The target is a DUF4376 domain-containing protein.

Target sequence: MTVIRRDTAPADERVAAATAADDRAFRDVVNAERTRRLTLGVDVDIPGYGWVALEGREQDQRGILGLRIEAETRVGDADQTPFPFMDREDVAHSLTPAQMVALARLGQAWVQLVFAASWAIKAADPRPADPTDDALWPPNARRPV

Starting minibinder sequence: ETIIEKFFKKAARKFFKDPKQQKKFEKFLEKLMKKLSNLKDIDEFIKELKKEILKYVKENGGDQKAAEEFLKEYIDN

Computed backbone of the complex, before any changes:
Amino acid sequence: MTVIRRDTAPADERVAAATAADDRAFRDVVNAERTRRLTLGVDVDIPGYGWVALEGREQDQRGILGLRIEAETRVGDADQTPFPFMDREDVAHSLTPAQMVALARLGQAWVQLVFAASWAIKAADPRPADPTDDALWPPNARRPV
Amino acid sequence: ETIIEKFFKKAARKFFKDPKQQKKFEKFLEKLMKKLSNLKDIDEFIKELKKEILKYVKENGGDQKAAEEFLKEYIDN
Repeated sequence: MTVIRRDTAPADERVAAATAADDRAFRDVVNAERTRRLTLGVDVDIPGYGWVALEGREQDQRGILGLRIEAETRVGDADQTPFPFMDREDVAHSLTPAQMVALARLGQAWVQLVFAASWAIKAADPRPADPTDDALWPPNARRPV
Repeated sequence: ETIIEKFFKKAARKFFKDPKQQKKFEKFLEKLMKKLSNLKDIDEFIKELKKEILKYVKENGGDQKAAEEFLKEYIDN
């Protein structure tokens, strides 16, 4: 009599590998959507000034961070010298140091929310059928027409 | 309730068994997100967020291994 060994290793390994592949594919879709939304950027409404169209790529955020550091120095020194800033729509702005700090803070907060949304989508139970659904993400806000 | 708020609740339930500790952790996360909005870039934000979460879990008797696994699974990937 031949004892039929339950060879659970190949069947269990195939199910585990398929599940892992599905999880990786889902994470890749979410990460790609995050990058796409960051690339599209966001319009922010600066108190006392108005709308500025921010670019959201990684290099754009580094540039704005540098401006924030200088703007905070000017605020601390009571230096009102304005910052020229060219936005995503090629509109030239002249921002007070306080307005430049506000611009950078609003942009950074939005980027942080976009990343947090991506983590939340990956952890959601049940998994969203469409991880690119606008309702799941912080908006890529645009100034009112 | 946003998907991000649901994420915080899921983390809280994973890291702490006591519902009072879960709610305290959720409030900690909300405050931490606001505090870290002053950081310079997204990579530093993520690094400090993970560091502060793991520190809080350790100091408040939470499940350290569950926190490490959760952060690795959802924030690092």

Every structure and binding outcome here is a computer prediction, and none has been measured in an experiment.

The first mutant, Leu39Ala, is predicted to leave binding about the same. Leu39 sits in the binder's loop between helices 2 and 3, where it only grazes the target's Arg68 and Gln108. With alanine there, the backbone forms a hydrogen bond to Arg68. The leucine side chain seems to contribute little, but trimming it brings no clear benefit, so the starting design remains the current lead.

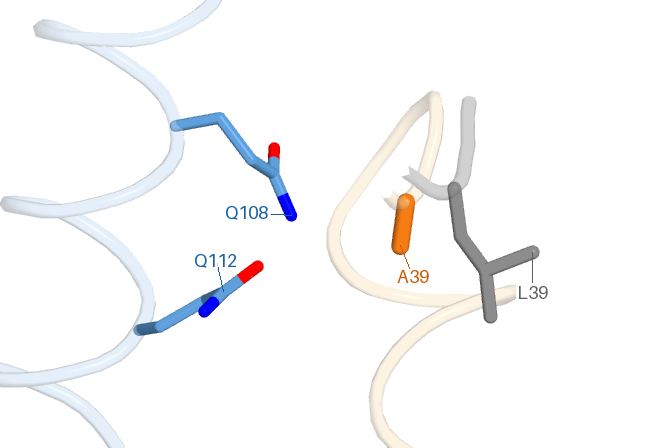
Leu39Ala near the target's Gln108 and Gln112, with the old side chain in gray, the new one in orange and target residues in blue. Each close-up shows one of several predicted models, with close polar atoms joined by dashes; the text counts only contacts that most of the models share.

Combining Ile3Phe, Ile42Ser and Tyr74Asp is predicted to impair binding severely. In the current lead, Ile3 on helix 1 rests against the target's Ala120 and Ile121, Ile42 on helix 3 against Val111, Gln112 and Phe115, and Tyr74 on helix 4 against Lys122 and Ala123. The mutant cannot be placed reliably on the target, so there are no new contacts to interpret. Extra bulk at one packing site and small polar residues at the others could all hurt, and their effects cannot be separated.

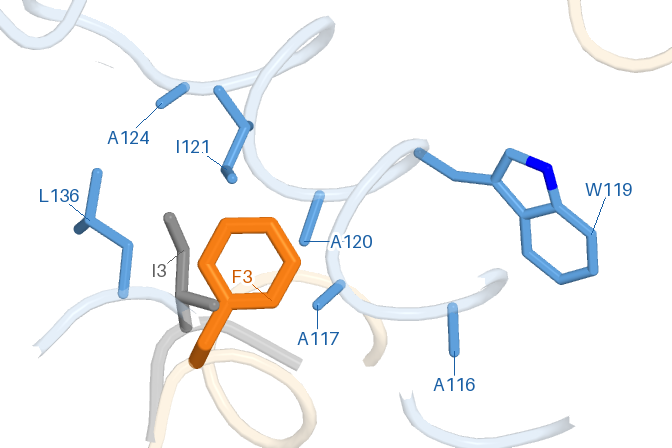
Ile3Phe, with the mutant laid onto the earlier design's pose, beside the target's Ala117, Ala120, Ile121 and Leu136.

Leu39Gly, Asp41Ser and Ile46Thr together are predicted to improve binding. Gly39 replaces the leucine's glancing contacts with a backbone hydrogen bond to the target's Gln108. Ser41 touches the target's Leu65 more lightly than aspartate did, and Thr46 on helix 3 only brushes Trp119, where isoleucine lay against both Phe115 and Trp119. At the binder's tail, Asn77 gains contact with the target's Phe115 and loses its backbone hydrogen bonds to Asn31 and Lys122.

Smaller side chains may let the loop settle against the target, and serine removes a charge from beside a hydrophobic leucine. No single substitution can be credited, and all three carry forward in the new lead.

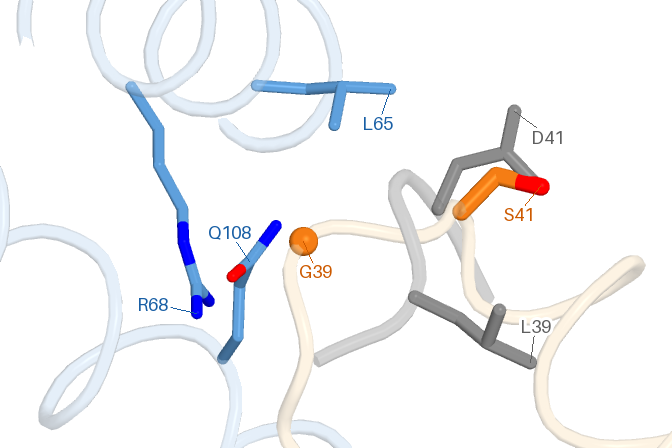
Leu39Gly and Asp41Ser, shown with the target's Leu65, Arg68 and Gln108.

With Leu36Phe, predicted binding is essentially unchanged. Leu36 on helix 2 makes only faint contact with the target's Gln112, while Phe36 hydrogen-bonds to it through the backbone. That bond needs no aromatic ring, and the larger side chain finds no packing partner on the target. Leucine stays.

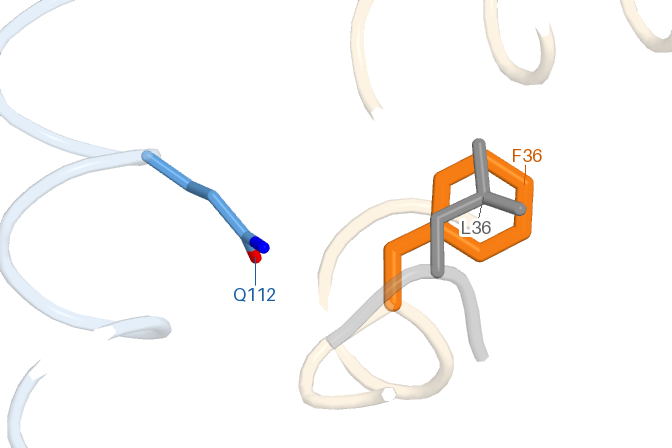
Leu36Phe next to the target's Gln112.

Asn38Met is also predicted to make little difference. This loop position goes from skimming the target's Arg68 to lying against Arg105. Methionine can nestle along the hydrocarbon part of an arginine, but such a contact may be too exposed to be worth much, and the current lead is kept.

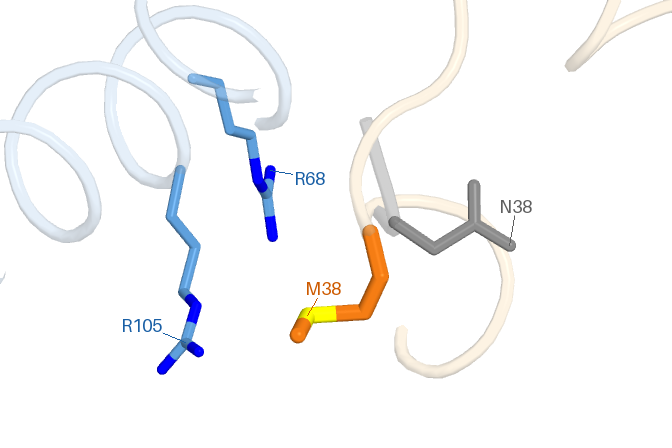
Asn38Met with the target's Arg68 and Arg105.

Phe45Tyr is predicted neither to improve nor to impair binding appreciably. From helix 3, Phe45 contacts the target's Gln112 and Trp119, whereas tyrosine keeps only Gln112. The added hydroxyl makes no hydrogen bond to the target. Either ring appears acceptable here, and phenylalanine is retained.

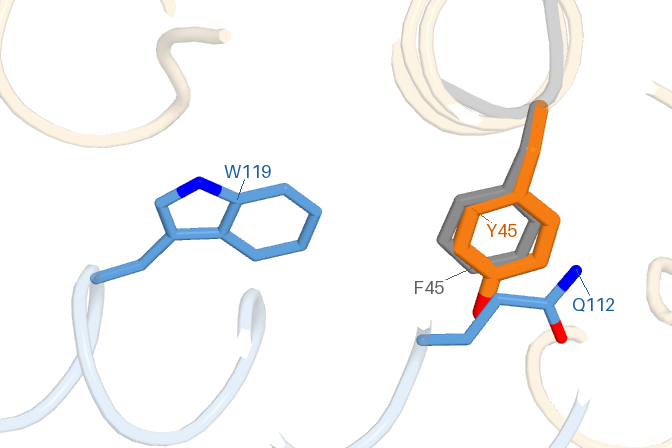
Phe45Tyr beside the target's Gln112 and Trp119.

The next mutant, Ile3Thr, is predicted to impair binding. In the current lead, Ile3 fits into a hydrophobic patch formed by the target's Ala117, Ala120, Ile121 and Leu136. Threonine keeps the packing with Ala120 alone and adds a hydrogen bond to the backbone of Leu136. Meanwhile, the binder's Asn77 leaves Phe115 and recovers its bonds to Asn31 and Lys122. The likely lesson is that these polar contacts cannot repay the loss of a well-fitted hydrophobic side chain, so Ile3 stays.

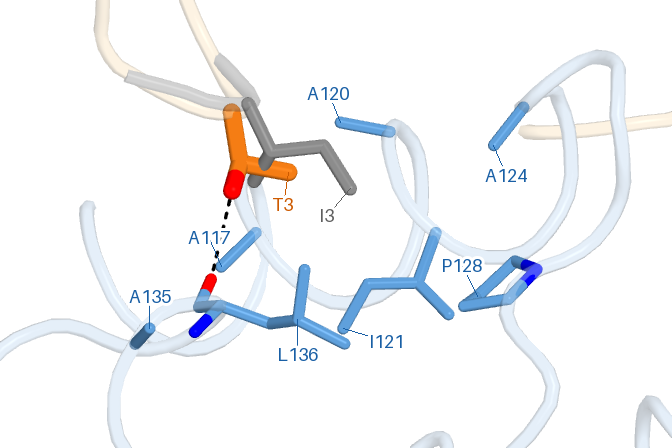
Ile3Thr among the target's Ala117, Ala120, Ile121 and Leu136.

Asn38Gly is predicted to improve binding. Where asparagine only grazed the target's Arg68, glycine makes a backbone hydrogen bond to Gln112, and the backbone of the binder's Lys40 now bonds to Gln112 as well. Glycine has no side chain to accommodate and can adopt backbone angles that are difficult for other residues. That may let the loop turn toward the glutamine, which would also explain why methionine offered no gain here. This mutant becomes the current lead, with glycines at both 38 and 39.

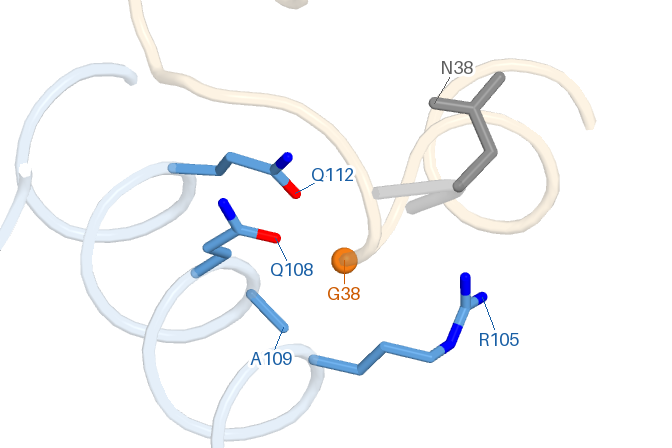
Asn38Gly, with the old binder laid onto the new pose, near the target's Arg105, Gln108, Ala109 and Gln112.

Predicted binding holds steady with Tyr74Phe. Both rings extend from helix 4 to rest on the target's Lys122 and Ala123. The ring therefore seems to supply the contact, with the hydroxyl dispensable. The current lead keeps its tyrosine.

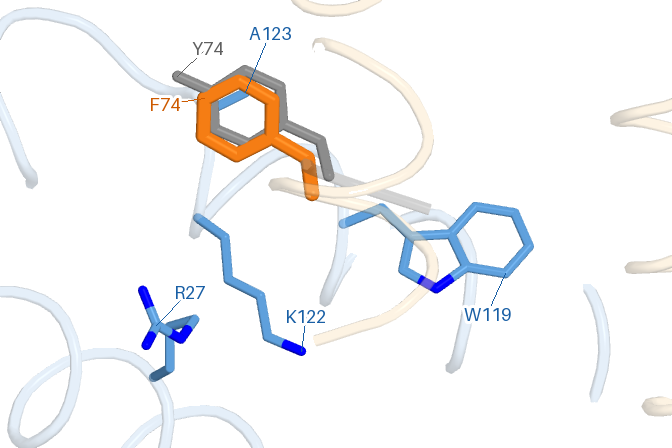
Tyr74Phe with the target's Arg27, Trp119, Lys122 and Ala123.

Glu73Leu has no clear predicted effect on binding. Glu73, on helix 4, hydrogen-bonds through its backbone to the target's Arg27, while leucine makes no lasting contact with the target. The binder's Ile3 also slips away from Ala117. Neither contact appears essential, and the substitution is not carried forward.

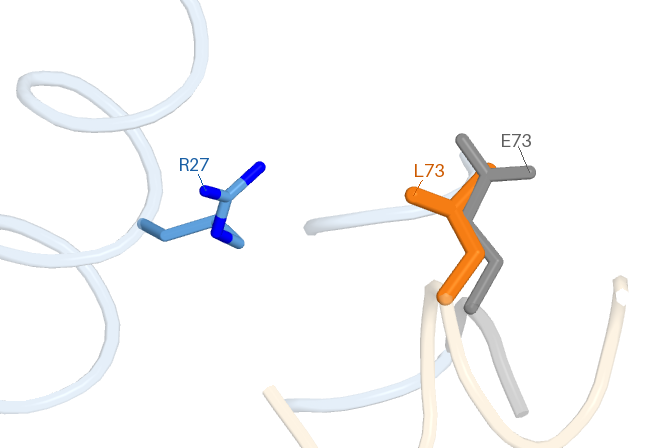
Glu73Leu near the target's Arg27.

A mutant carrying Ile3Met, Phe7Asp and Glu73Lys is predicted to impair binding. Met3 still meets the target's Ala117 and Ala120 but misses Ile121 and Leu136. Phe7, on helix 1, lay across Trp119, Ala120 and Ala123, and aspartate merely brushes the alanines. Lys73 loses the bond to Arg27. Along helix 1, Ile4 parts from the target's Ala117, and Lys10 loses both its packing and its hydrogen bond with Ala123.

The binder's Ile4 and Ile42 do pick up contact with Trp119, and its Glu44 forms a salt bridge with the target's Arg68, but these fail to compensate. Putting a charge on a hydrophobic surface makes Phe7Asp a plausible culprit, though it is not tested alone. The current lead stands.

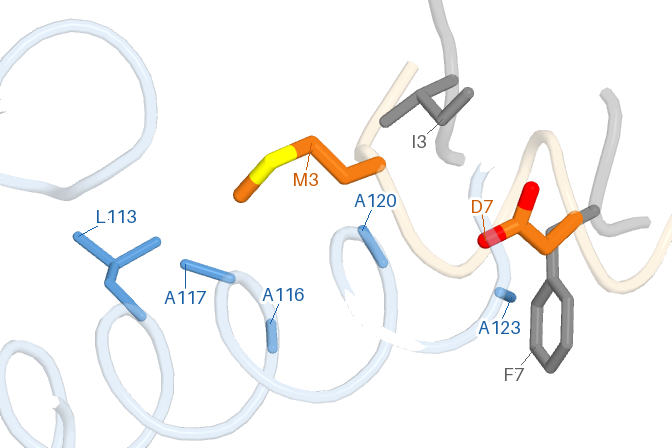
Ile3Met and Phe7Asp, with the old binder laid onto the new pose, beside the target's Ala116, Ala117, Ala120 and Ala123.

Ile75Tyr is predicted to impair binding as well. Either residue at this tail position leans on the target's Trp119. With tyrosine, the binder gains hydrogen bonds from the Asp76 backbone to Arg34 and from Asn77 to Trp119, while Ile3 loses Ala117 and Gly39 loses its bond to Arg68. The bulkier ring may nudge the binder out of position, although the contacts do not clearly explain the result. Isoleucine is kept.

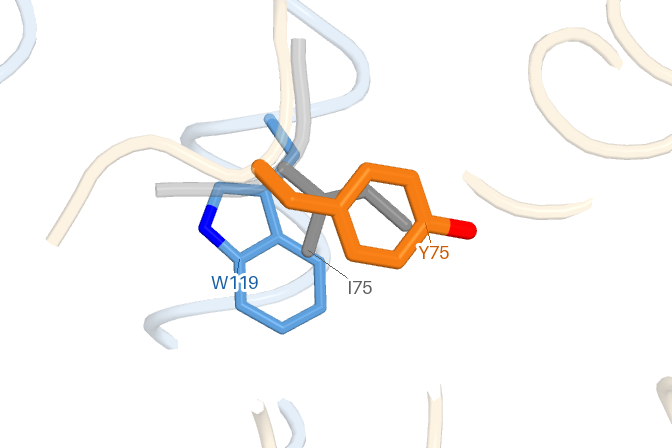
Ile75Tyr against the target's Trp119.

Gly38Asn, Gly39Leu and Glu44Lys together are predicted to impair binding sharply. The first two restore the starting residues in the loop. Both positions now bond to the target's Arg68 through their backbones, but position 38 loses its bond to Gln112 and position 39 its bond to Gln108. The binder's Lys40 also lets go of Gln112 and leans on Leu65, and Ile3 loses Ala117. On helix 3, Glu44 lightly touched Arg68, while lysine has no stable partner.

The result fits the idea that the glycines help the loop reach the target's glutamines. A positive charge near Arg68 could also contribute, so the loop cannot take all the blame. None of these substitutions is kept.

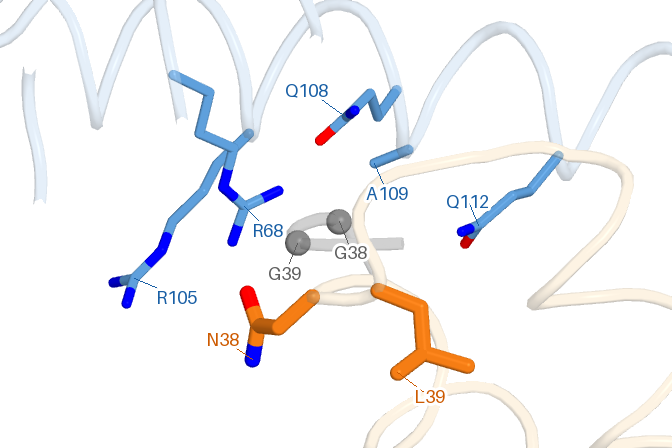
Gly38Asn and Gly39Leu with the target's Arg68, Gln108 and Gln112.

For Ser37Pro with Glu73Lys and Asn77Asp, the prediction is impaired binding. Ser37 in the loop skims the target's Arg105, Ala109 and Gln112, whereas proline presses against Gln112. The backbone hydrogen bonds from the binder's Leu36 and Gly38 to Gln112 disappear, as does the one from Gly39 to Arg68. Lys73 again lacks the Arg27 bond, and position 77 goes from faint contacts with Arg34 and Phe115 to faint ones with Asn31, Arg34 and Lys122. Rigid proline may distort the loop, but the charge changes could matter too. The current lead is unchanged.

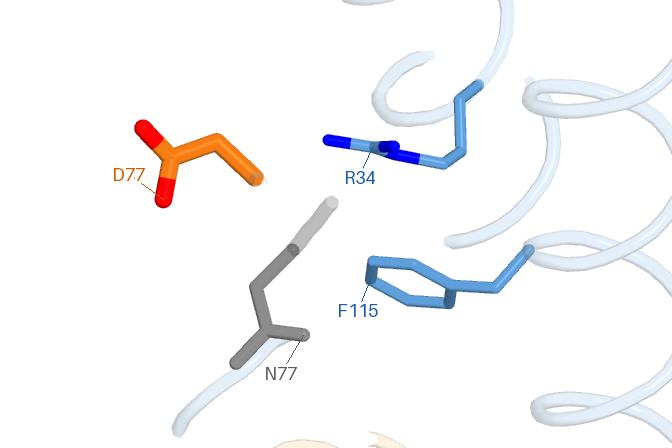
Asn77Asp near the target's Arg34 and Phe115.

Glu73Ile is predicted to bind much like the current lead. The backbone bond to the target's Arg27 fades to a passing touch, and the binder's Ile42 gains contact with Val111. As with leucine here, losing the glutamate seems to cost little and gain little, so Glu73 stays.

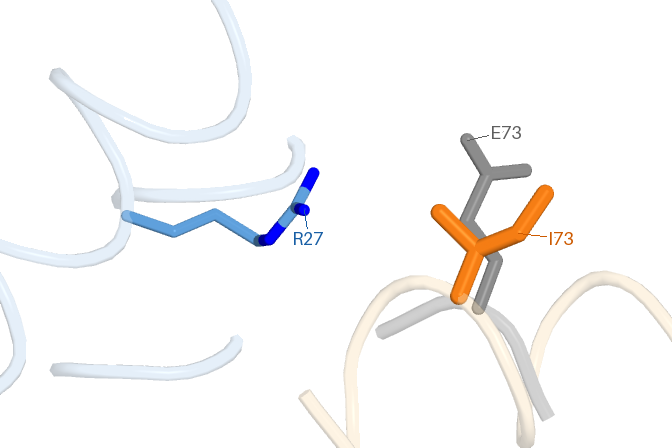
Glu73Ile beside the target's Arg27.

Asp76Glu leaves predicted binding about where it was. Both residues at this tail position carry a negative charge and hydrogen-bond to the target's Trp119 through the backbone, so side-chain length probably matters little. The binder's Thr46 loses contact with Trp119 at no apparent cost. Aspartate is retained.

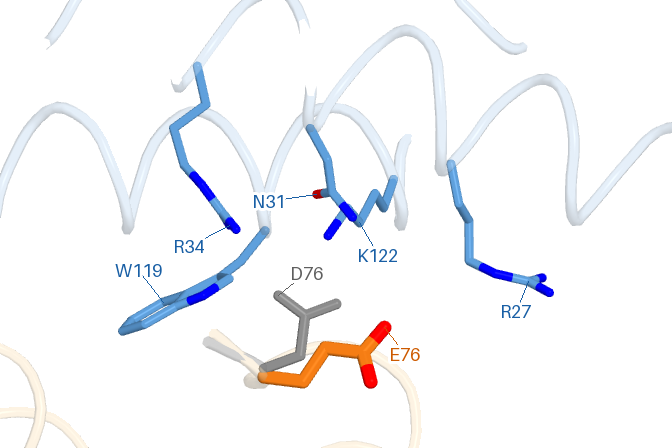
Asp76Glu with the target's Arg34, Trp119 and Lys122.

Ser41Gly is predicted to have a negligible effect on binding. In the current lead, Ser41 rests against the target's Leu65, while glycine only grazes Leu65 and Gln108. The binder's Ile42 gains Val111, but backbone bonds are lost from Leu36 to Gln112 and from Gly39 and Lys40 to Gln108. The contacts do not explain why this costs so little, and they caution against treating every loop hydrogen bond as essential. Serine stays.

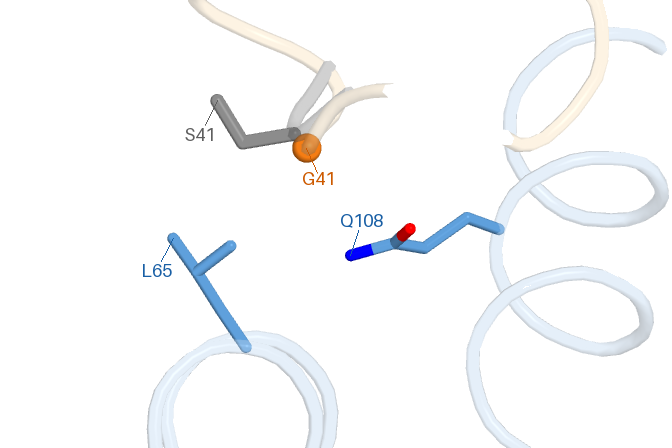
Ser41Gly near the target's Leu65 and Gln108.

The best design overall is the lead established by Asn38Gly, which also carries Leu39Gly, Asp41Ser and Ile46Thr. It is predicted to bind far better than the starting design, and its interface is modelled with confidence.

Final sequence: ETIIEKFFKKAARKFFKDPKQQKKFEKFLEKLMKKLSGGKSIDEFTKELKKEILKYVKENGGDQKAAEEFLKEYIDN

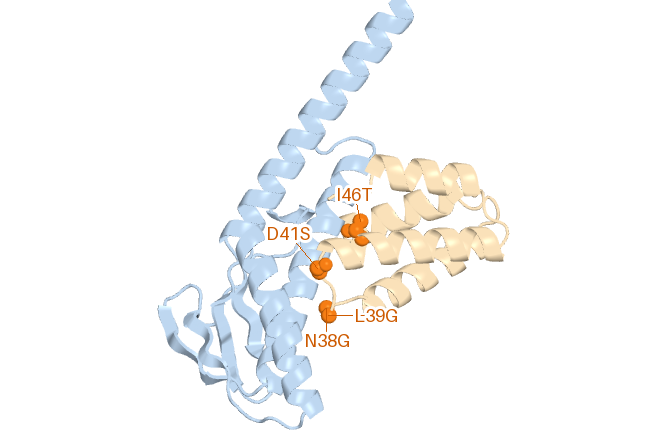
The final complex, with the target in pale blue, the binder in pale orange and side chains that differ from the start as orange spheres.

For this target, the predictions favor hydrophobic side chains along the helix running from its Gln108 to Ala123. The clearest case is binder position 3, where isoleucine suits the patch of Ala117, Ala120, Ile121 and Leu136. The binder's Ile4 and Phe7 extend that surface, and its Lys10 bonds to the backbone of Ala123. Ile42 meets the target's Gln112 and Phe115, while the binder's Phe7, Phe45, Thr46, Leu49 and Ile75 surround Trp119. Either phenylalanine or tyrosine serves at binder positions 45 and 74.

In the loop, the predictions favor glycine at 38, along with the jointly introduced Gly39 and Ser41, leaving the backbone free to hydrogen-bond with the target's Arg68, Gln108 and Gln112. Binder positions 36, 73 and 76 touch the target through their backbones and tolerate some variation. The predictions argue against threonine at 3 and tyrosine at 75. With less certainty, because these changes only appear in combinations, they also disfavor small polar or charged residues at 7, 42 and 74, proline at 37, a return to larger side chains at 38 and 39, and lysine at 44 or 73, near the target's arginines.